User: How does a small protein grip an exposed sheet, where greasy side chains lie beside acidic ones? The target is coenzyme PQQ synthesis protein D from Aliiglaciecola, and the binder is an 86-residue minibinder.

Target sequence: MLDSNIKFKLSDNALFQKVVDETVILDSVTGQYYTLDPIGTEMVEALNAGKTVSQVVALIEQDYDANAENIQADLTELIDKMTGKGLLVEDV

Starting binder: QKKLFKPPPDLEGDPEFERIMAEIEREYERMTGKSGPLTYEELFEVIEKNEEVALKLLDFLKRKMKEEGTFSWASDERARRYRKKQ

Modelled complex:
Amino acid sequence: MLDSNIKFKLSDNALFQKVVDETVILDSVTGQYYTLDPIGTEMVEALNAGKTVSQVVALIEQDYDANAENIQADLTELIDKMTGKGLLVEDV
Amino acid sequence: QKKLFKPPPDLEGDPEFERIMAEIEREYERMTGKSGPLTYEELFEVIEKNEEVALKLLDFLKRKMKEEGTFSWASDERARRYRKKQ
């Protein structure tokens, strides 16, 4: 389980643009494109605004008909995938 | 640090992608007076400021990713879990 007090931010290499409720990300080093669906967009925007993992889960649970366990699992997967691609980094 | 944009290999030569990129370059020239190849950051400046062009790129990438594999964090099963509260 990811430590709920950890913060993340977008890598300086990740060009991030919200388009309506979804996102295009371009890795400026590799030239690879990524997209995020609406919930992924909200999660990454909240992380990049300085919210901890636990704060992001709480924000999503407040607005969506989803339980905290599923939100945490999805957020953990998103963070793992994006850090694995170098798009998110821990904000120490 | 400022690298010129190069199409990813799976998009190179795609006529729809080429048309979208041409539109982005034309819009950047209209915005700035600069013609010629864009950096990655300059490309993103256009999609930040022109929603119509940004949606064309987003919609193209989403369709292409269904054809070519995953460049996207998206799931139909996950989308069903996230219905906004009434």

Reply: It has to cover the nonpolar patches while leaving polar groups with partners or water. All structures and outcomes here are computed, not measured. Each round mutates the binder and compares it with the parent, the best design so far.

User: Binder Tyr40 rests on target Leu26, Ser28 and Gly31, while Leu57 grazes target Tyr33. Should I expect Y40R/L57P to boost binding?

Reply: No, expect a large decline. No reliable pose emerges, so new contacts are unknown. Proline could disrupt helix 3, and arginine replaces a packing ring with a charge.

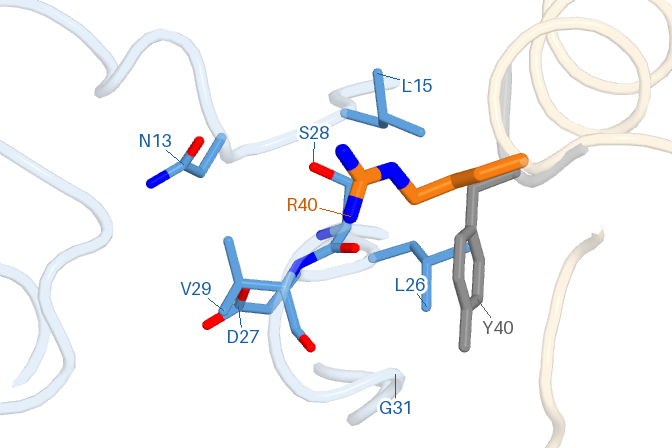
Y40R overlaid on the parent's pose near target Leu26, Ser28 and Gly31, with the old side chain gray, the new orange and the target blue. Each close-up shows one of several predicted models, with close polar atoms joined by dashes; the text counts only contacts that most of the models share.

User: Glu51 brushes target Val20, and Leu61 covers target Val24, Tyr33 and Thr35. Does E51K/L61V make the binder less sticky?

Reply: Yes, it is predicted to be less sticky. Lys51 meets Val20, but Val61 misses Val24. The shorter branch may leave a gap, though the mutations aren't separated.

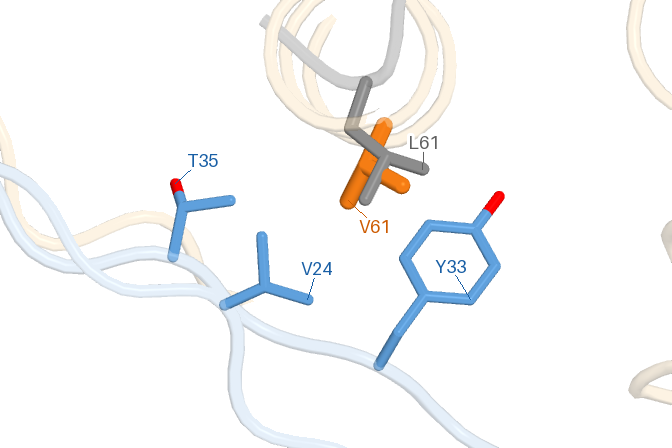
L61V beside target Val24, Tyr33 and Thr35.

User: Loop residue Ser75 hardly reaches target Asp37. Quick question: does S75A bind better?

Reply: Yes, predicted binding goes up, making this the parent. Ala75 has no lasting contact, but binder Arg78 gains a salt bridge to target Glu77, so the benefit may be indirect.

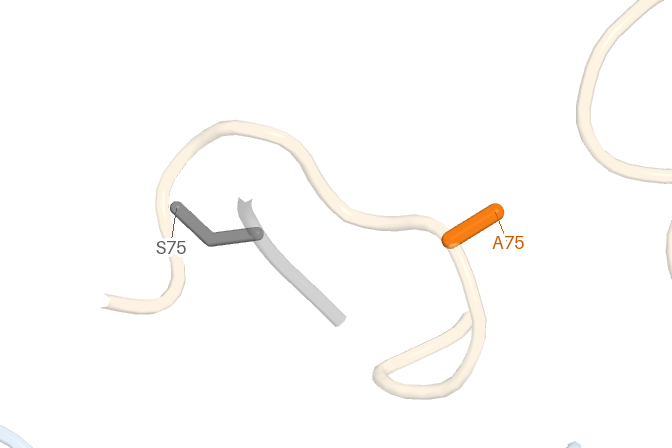
S75A, with the old binder overlaid on the new pose and no target residue close enough to draw.

User: Glu41 in helix 2 skims target Leu15. What happens to affinity with E41L?

Reply: Predicted affinity holds about steady, and the parent stays. Leucine also just skims Leu15, probably burying too little to matter.

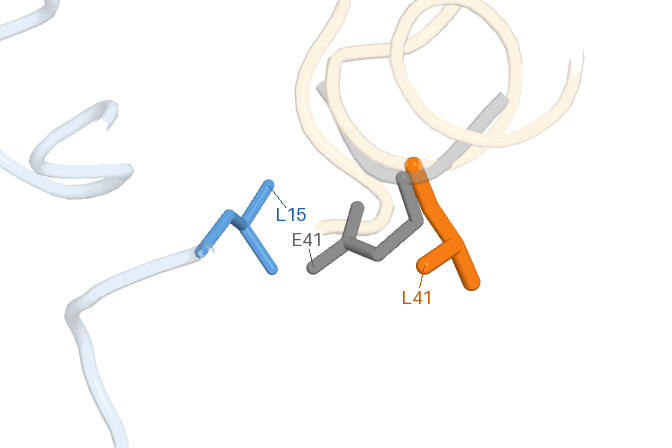
E41L beside target Leu15.

User: Phe17 has no steady contact, Ala54 touches target Val19, and Phe71 nestles among target Tyr34, Lys81, Met82 and Lys85. Characterise F17Y/A54R/F71Q.

Reply: Strongly unfavourable in the model. Tyr17 stays unengaged, Arg54 shifts to target Gln17, and Gln71 leaves the patch the ring filled. Lost aromatic packing and crowding at 54 are both plausible causes.

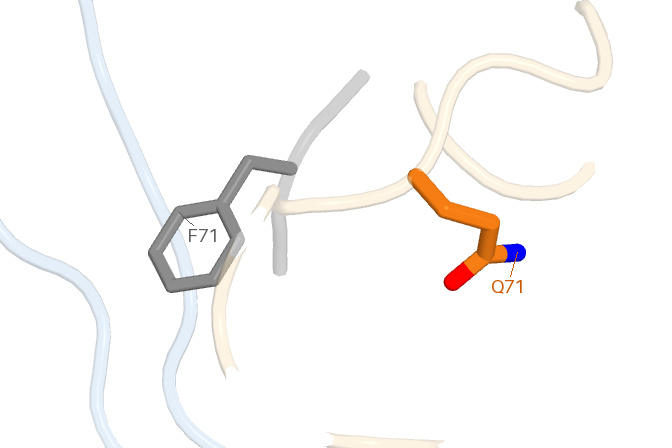
F71Q, with the old binder overlaid on the new pose and no target residue close enough to draw.

User: Leu55 touches target Val19 and Val20, Ser72 hydrogen-bonds to target Thr35, and Arg83 pairs backbones with target Asp65. Should I expect a boost from L55Y/S72L/R83K?

Reply: No, expect a decline. Lys83 keeps the backbone bond, but Tyr55 loses Val20. Leu72 moves onto target Tyr34, Leu36 and Lys85, while binder Phe71 loses much of its packing there, suggesting competition.

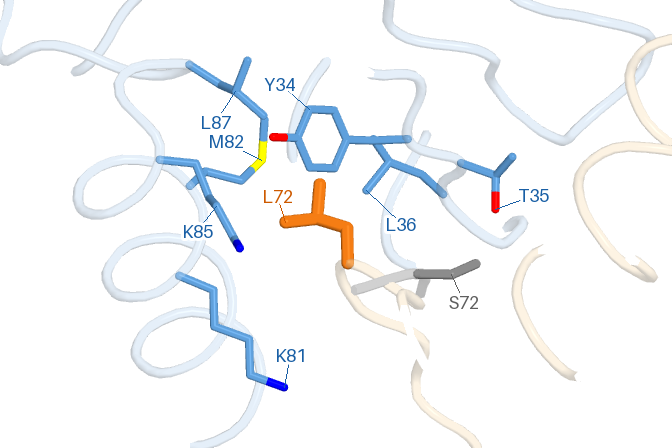
S72L near target Tyr34, Thr35, Leu36 and Lys85.

User: Leu58 in helix 3 spans target Val19, Glu22, Val24 and Thr35. Is L58V less sticky?

Reply: Yes, less sticky by prediction. Val58 retains only Val19. Valine is also greasy, so leucine's reach across the strands probably matters.

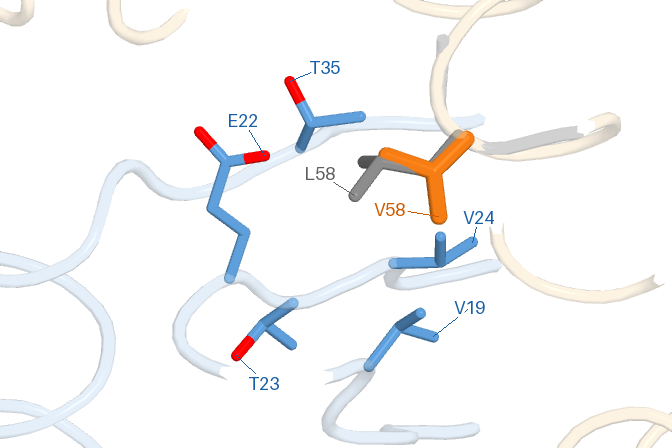
L58V among target Val19, Glu22, Val24 and Thr35.

User: Lys62 forms a salt bridge with target Glu22 and leans on target Thr35. Does K62H bind better?

Reply: No, it is predicted to bind worse. His62 keeps Thr35 and hydrogen-bonds to Glu22, but the salt bridge disappears. Mostly neutral histidine is probably a poorer partner for that acid.

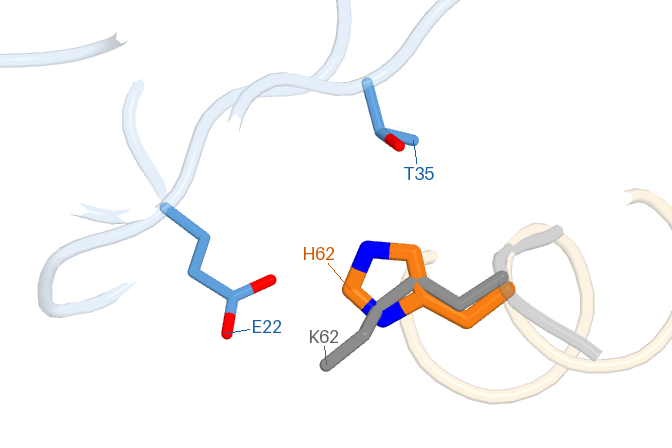
K62H beside target Glu22 and Thr35.

User: Phe44 covers target Leu15, Phe16, Gln17, Val24 and Leu26, and Ile47 touches that same Gln17. What does F44H/I47H do to affinity?

Reply: Computed affinity falls. His47 keeps Gln17, but His44 loses Val24 and Leu26. A smaller, polar ring likely suits this greasy patch less, although either mutation could contribute.

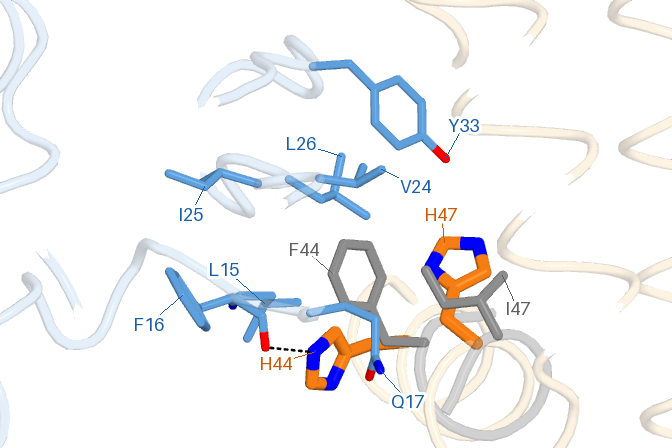
F44H/I47H near target Leu15, Phe16, Gln17, Val24 and Leu26.

User: Trp73 makes backbone bonds to target Thr35 and Asp37, and lies against target Ile39, Gly40, Asp74 and Leu78. Arg83 has its backbone bond to target Asp65. Characterise W73N/R83K.

Reply: Favourable: predicted binding improves, and both mutations join the parent. Asn73 touches only Asp74, Lys83 keeps its bond, and binder Arg78 gains a salt bridge to Asp74. The loop may settle better, but the contacts don't clearly explain the gain.

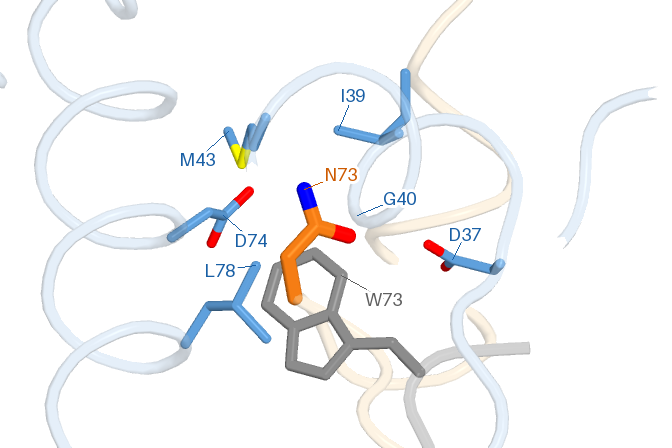
W73N near target Asp37, Ile39, Asp74 and Leu78, with the old binder overlaid on the new pose.

User: Glu51 only brushes target Val20, and Glu68 likewise target Tyr34. Should E51K/E68I boost binding?

Reply: No, expect a decline. Lys51 remains marginal, while Ile68 settles against target Gln32 and Tyr34. That added packing doesn't explain the loss. E51K has now appeared in two losing pairs, but never alone.

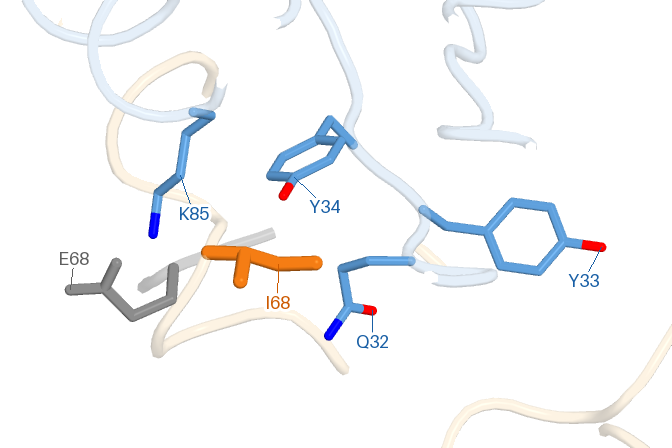
E68I near target Gln32 and Tyr34.

User: Glu48 touches target Gln17, and Leu61 sits on target Val24, Tyr33 and Thr35. Is E48M/L61A less sticky?

Reply: Yes, far less sticky in the prediction. Met48 keeps Gln17, but Ala61 holds only Tyr33. Together with the valine variant, this suggests that shortening 61 hollows the interface, though both had companion mutations.

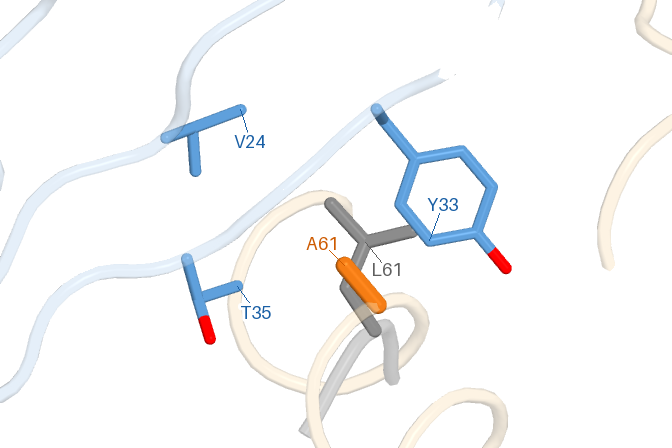
L61A beside target Val24, Tyr33 and Thr35.

User: Leu57 makes glancing contact with target Val24 and Tyr33. Does L57P alone bind better?

Reply: No, it is predicted to bind much worse. Pro57 has no stable contact, and binder Phe5 and Phe17 lose Tyr33. Lacking an amide hydrogen, proline probably distorts helix 3, which could also account for the first round.

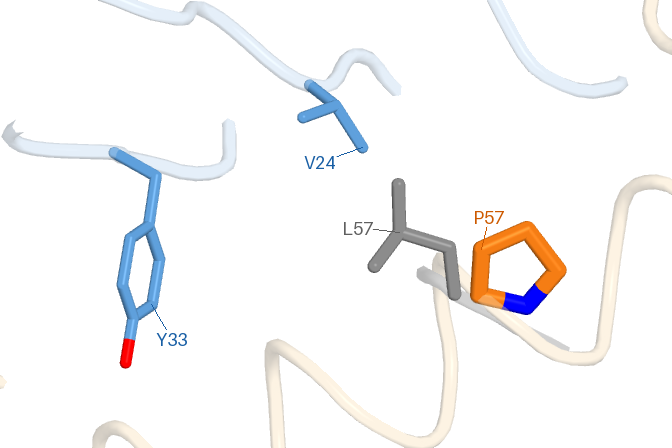
L57P near target Val24 and Tyr33.

User: Asn73 touches target Asp74. Tyr82 hydrogen-bonds to that acid and fits among target Ile39, Ile60, Tyr64, Ala66 and Ile71. What happens to affinity with N73R/Y82V?

Reply: Modelled affinity falls. Arg73 finds no steady partner, and Val82 keeps only Tyr64 and Ala66. Emptying the pocket and losing the hydroxyl is a likely cost, though arginine may share the blame.

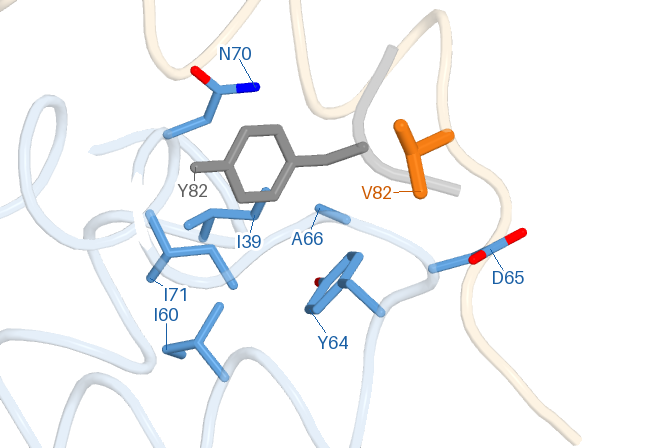
Y82V among target Ile39, Ile60, Tyr64, Ala66 and Ile71.

User: Again starting from Asn73 against target Asp74, characterise N73Y.

Reply: Neutral: predicted binding is essentially unaltered, so asparagine stays. Tyr73 adds hydrogen bonds to target Asp37, Asp74 and Leu78, each involving backbone. They may merely replace bonds to water.

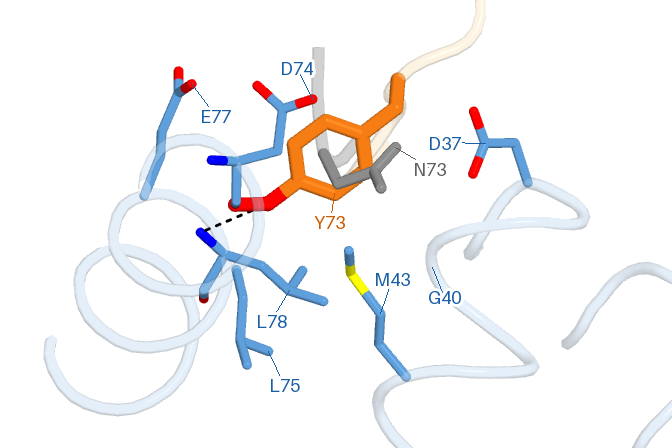
N73Y near target Asp37, Asp74 and Leu78.

User: Glu48 lies against target Gln17. Should I expect a boost from E48H?

Reply: No, expect little change, and the parent stands. His48 keeps the contact and adds a hydrogen bond to Gln17, apparently without net benefit.

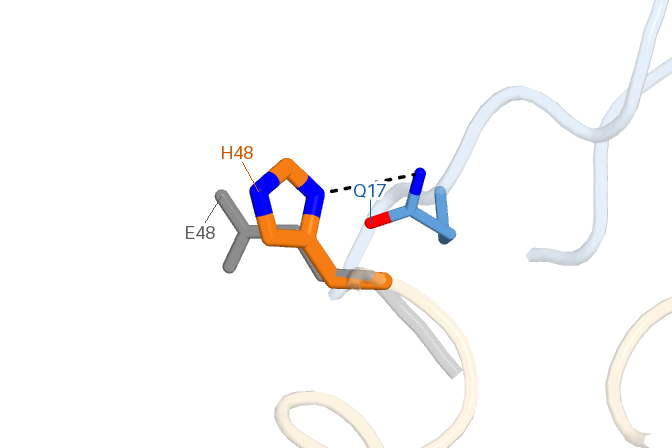
E48H beside target Gln17.

User: Ile47 and Glu48 both touch target Gln17, while Leu57 grazes target Val24 and Tyr33. Is I47L/E48K/L57H less sticky?

Reply: No, it is predicted to be stickier, and all three enter the parent. Leu47 and Lys48 keep Gln17, while His57 stacks up contacts with Tyr33 through both packing and a hydrogen bond. That pairing may help, as may lysine's charge near an acidic target, but neither is isolated.

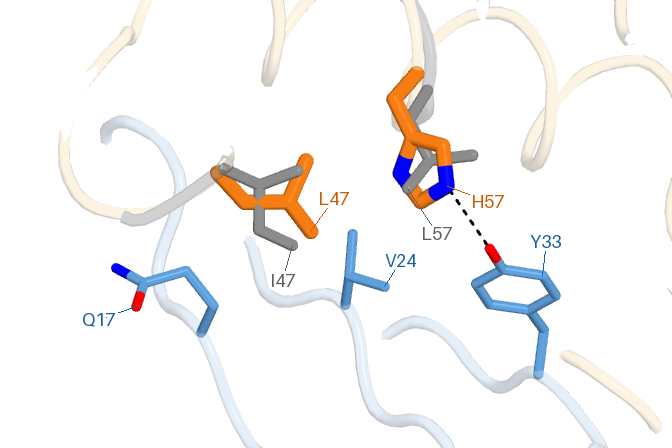
L57H and I47L near target Gln17, Val24 and Tyr33.

User: His57 holds target Tyr33, and Ser72 now hydrogen-bonds to target Asp37. Does H57F/S72L bind better?

Reply: No, predicted binding is much worse. Phe57 touches target Val24 and Tyr33 but cannot make the hydrogen bond. Leu72 abandons Asp37 for target Tyr34, Met82 and Lys85, with a backbone bond to target Thr35. Either lost polar contact could matter, and leucine again enters the patch used by binder Phe71.

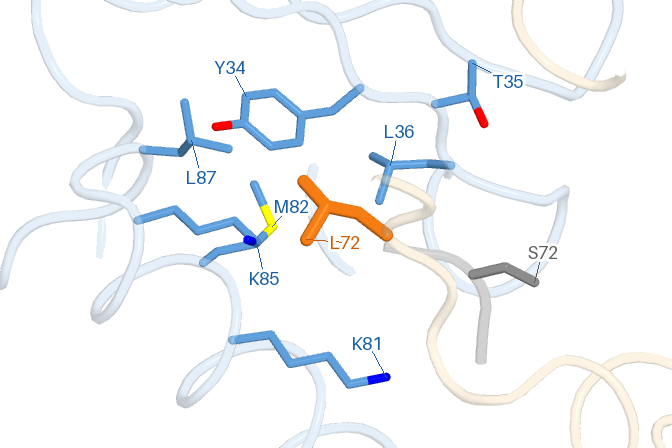
S72L near target Tyr34, Thr35, Met82 and Lys85, with the old binder overlaid on the new pose.

User: Ala54 sits against target Val19. What happens to affinity with A54L?

Reply: Predicted affinity falls sharply. Leu54 reaches target Gln17 as well as Val19, but binder Glu51 and Leu55 lose target Val20. Bulk here probably props helix 3 away from the sheet, consistent with the arginine variant.

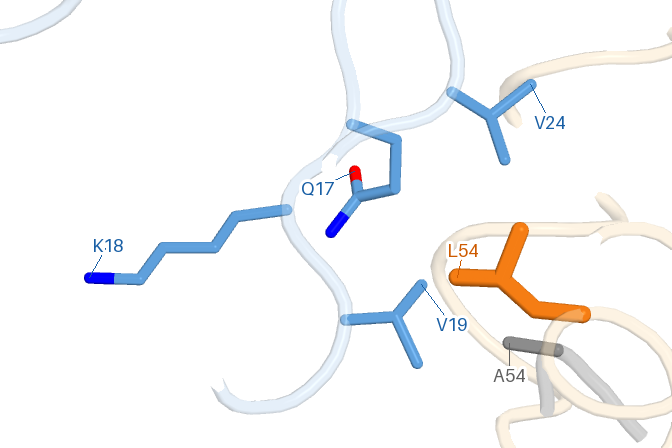
A54L near target Gln17 and Val19.

User: Which design comes out best, and what does this target want?

Reply: The best carries I47L/E48K/L57H/W73N/S75A/R83K. It is predicted to bind far better than the start, with a confidently modelled interface.

Final binder: QKKLFKPPPDLEGDPEFERIMAEIEREYERMTGKSGPLTYEELFEVLKKNEEVALKHLDFLKRKMKEEGTFSNAADERARRYKKKQ

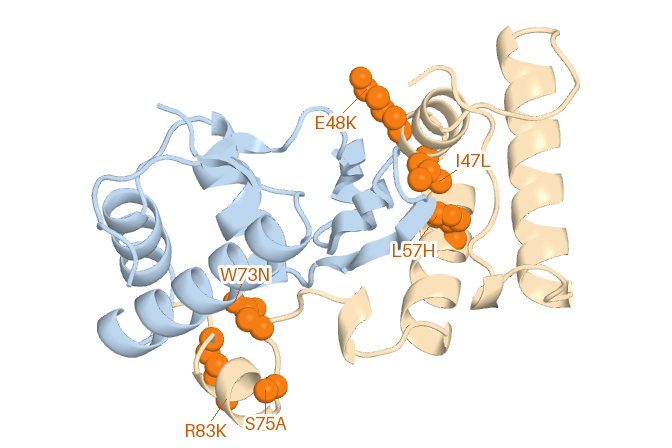
The final complex, with the target pale blue, the binder pale orange and the mutated side chains as orange spheres.

The predictions favor full-sized nonpolar side chains over the target's sheet: Tyr40 and Phe44 around target Leu15 and Leu26, and Leu58 and Leu61 around target Val24. Beyond these, binder Phe71 fills the patch by target Tyr34 and Met82, and Tyr82 the pocket by target Ile39 and Ile60. Of these positions, only 58 is tested alone.

They also favor well-placed polar partners: Lys62 for target Glu22 and, less certainly, His57 for target Tyr33, Ser72 for target Asp37 and Arg78 for target Asp74 and Glu77. Alanine suits 54 and 75, while 41, 48 and 73 tolerate some variety.

They argue against proline at 57, bulk at 54, shortened leucines in helix 3 and probably leucine at 72. An extra contact alone does not assure better predicted binding.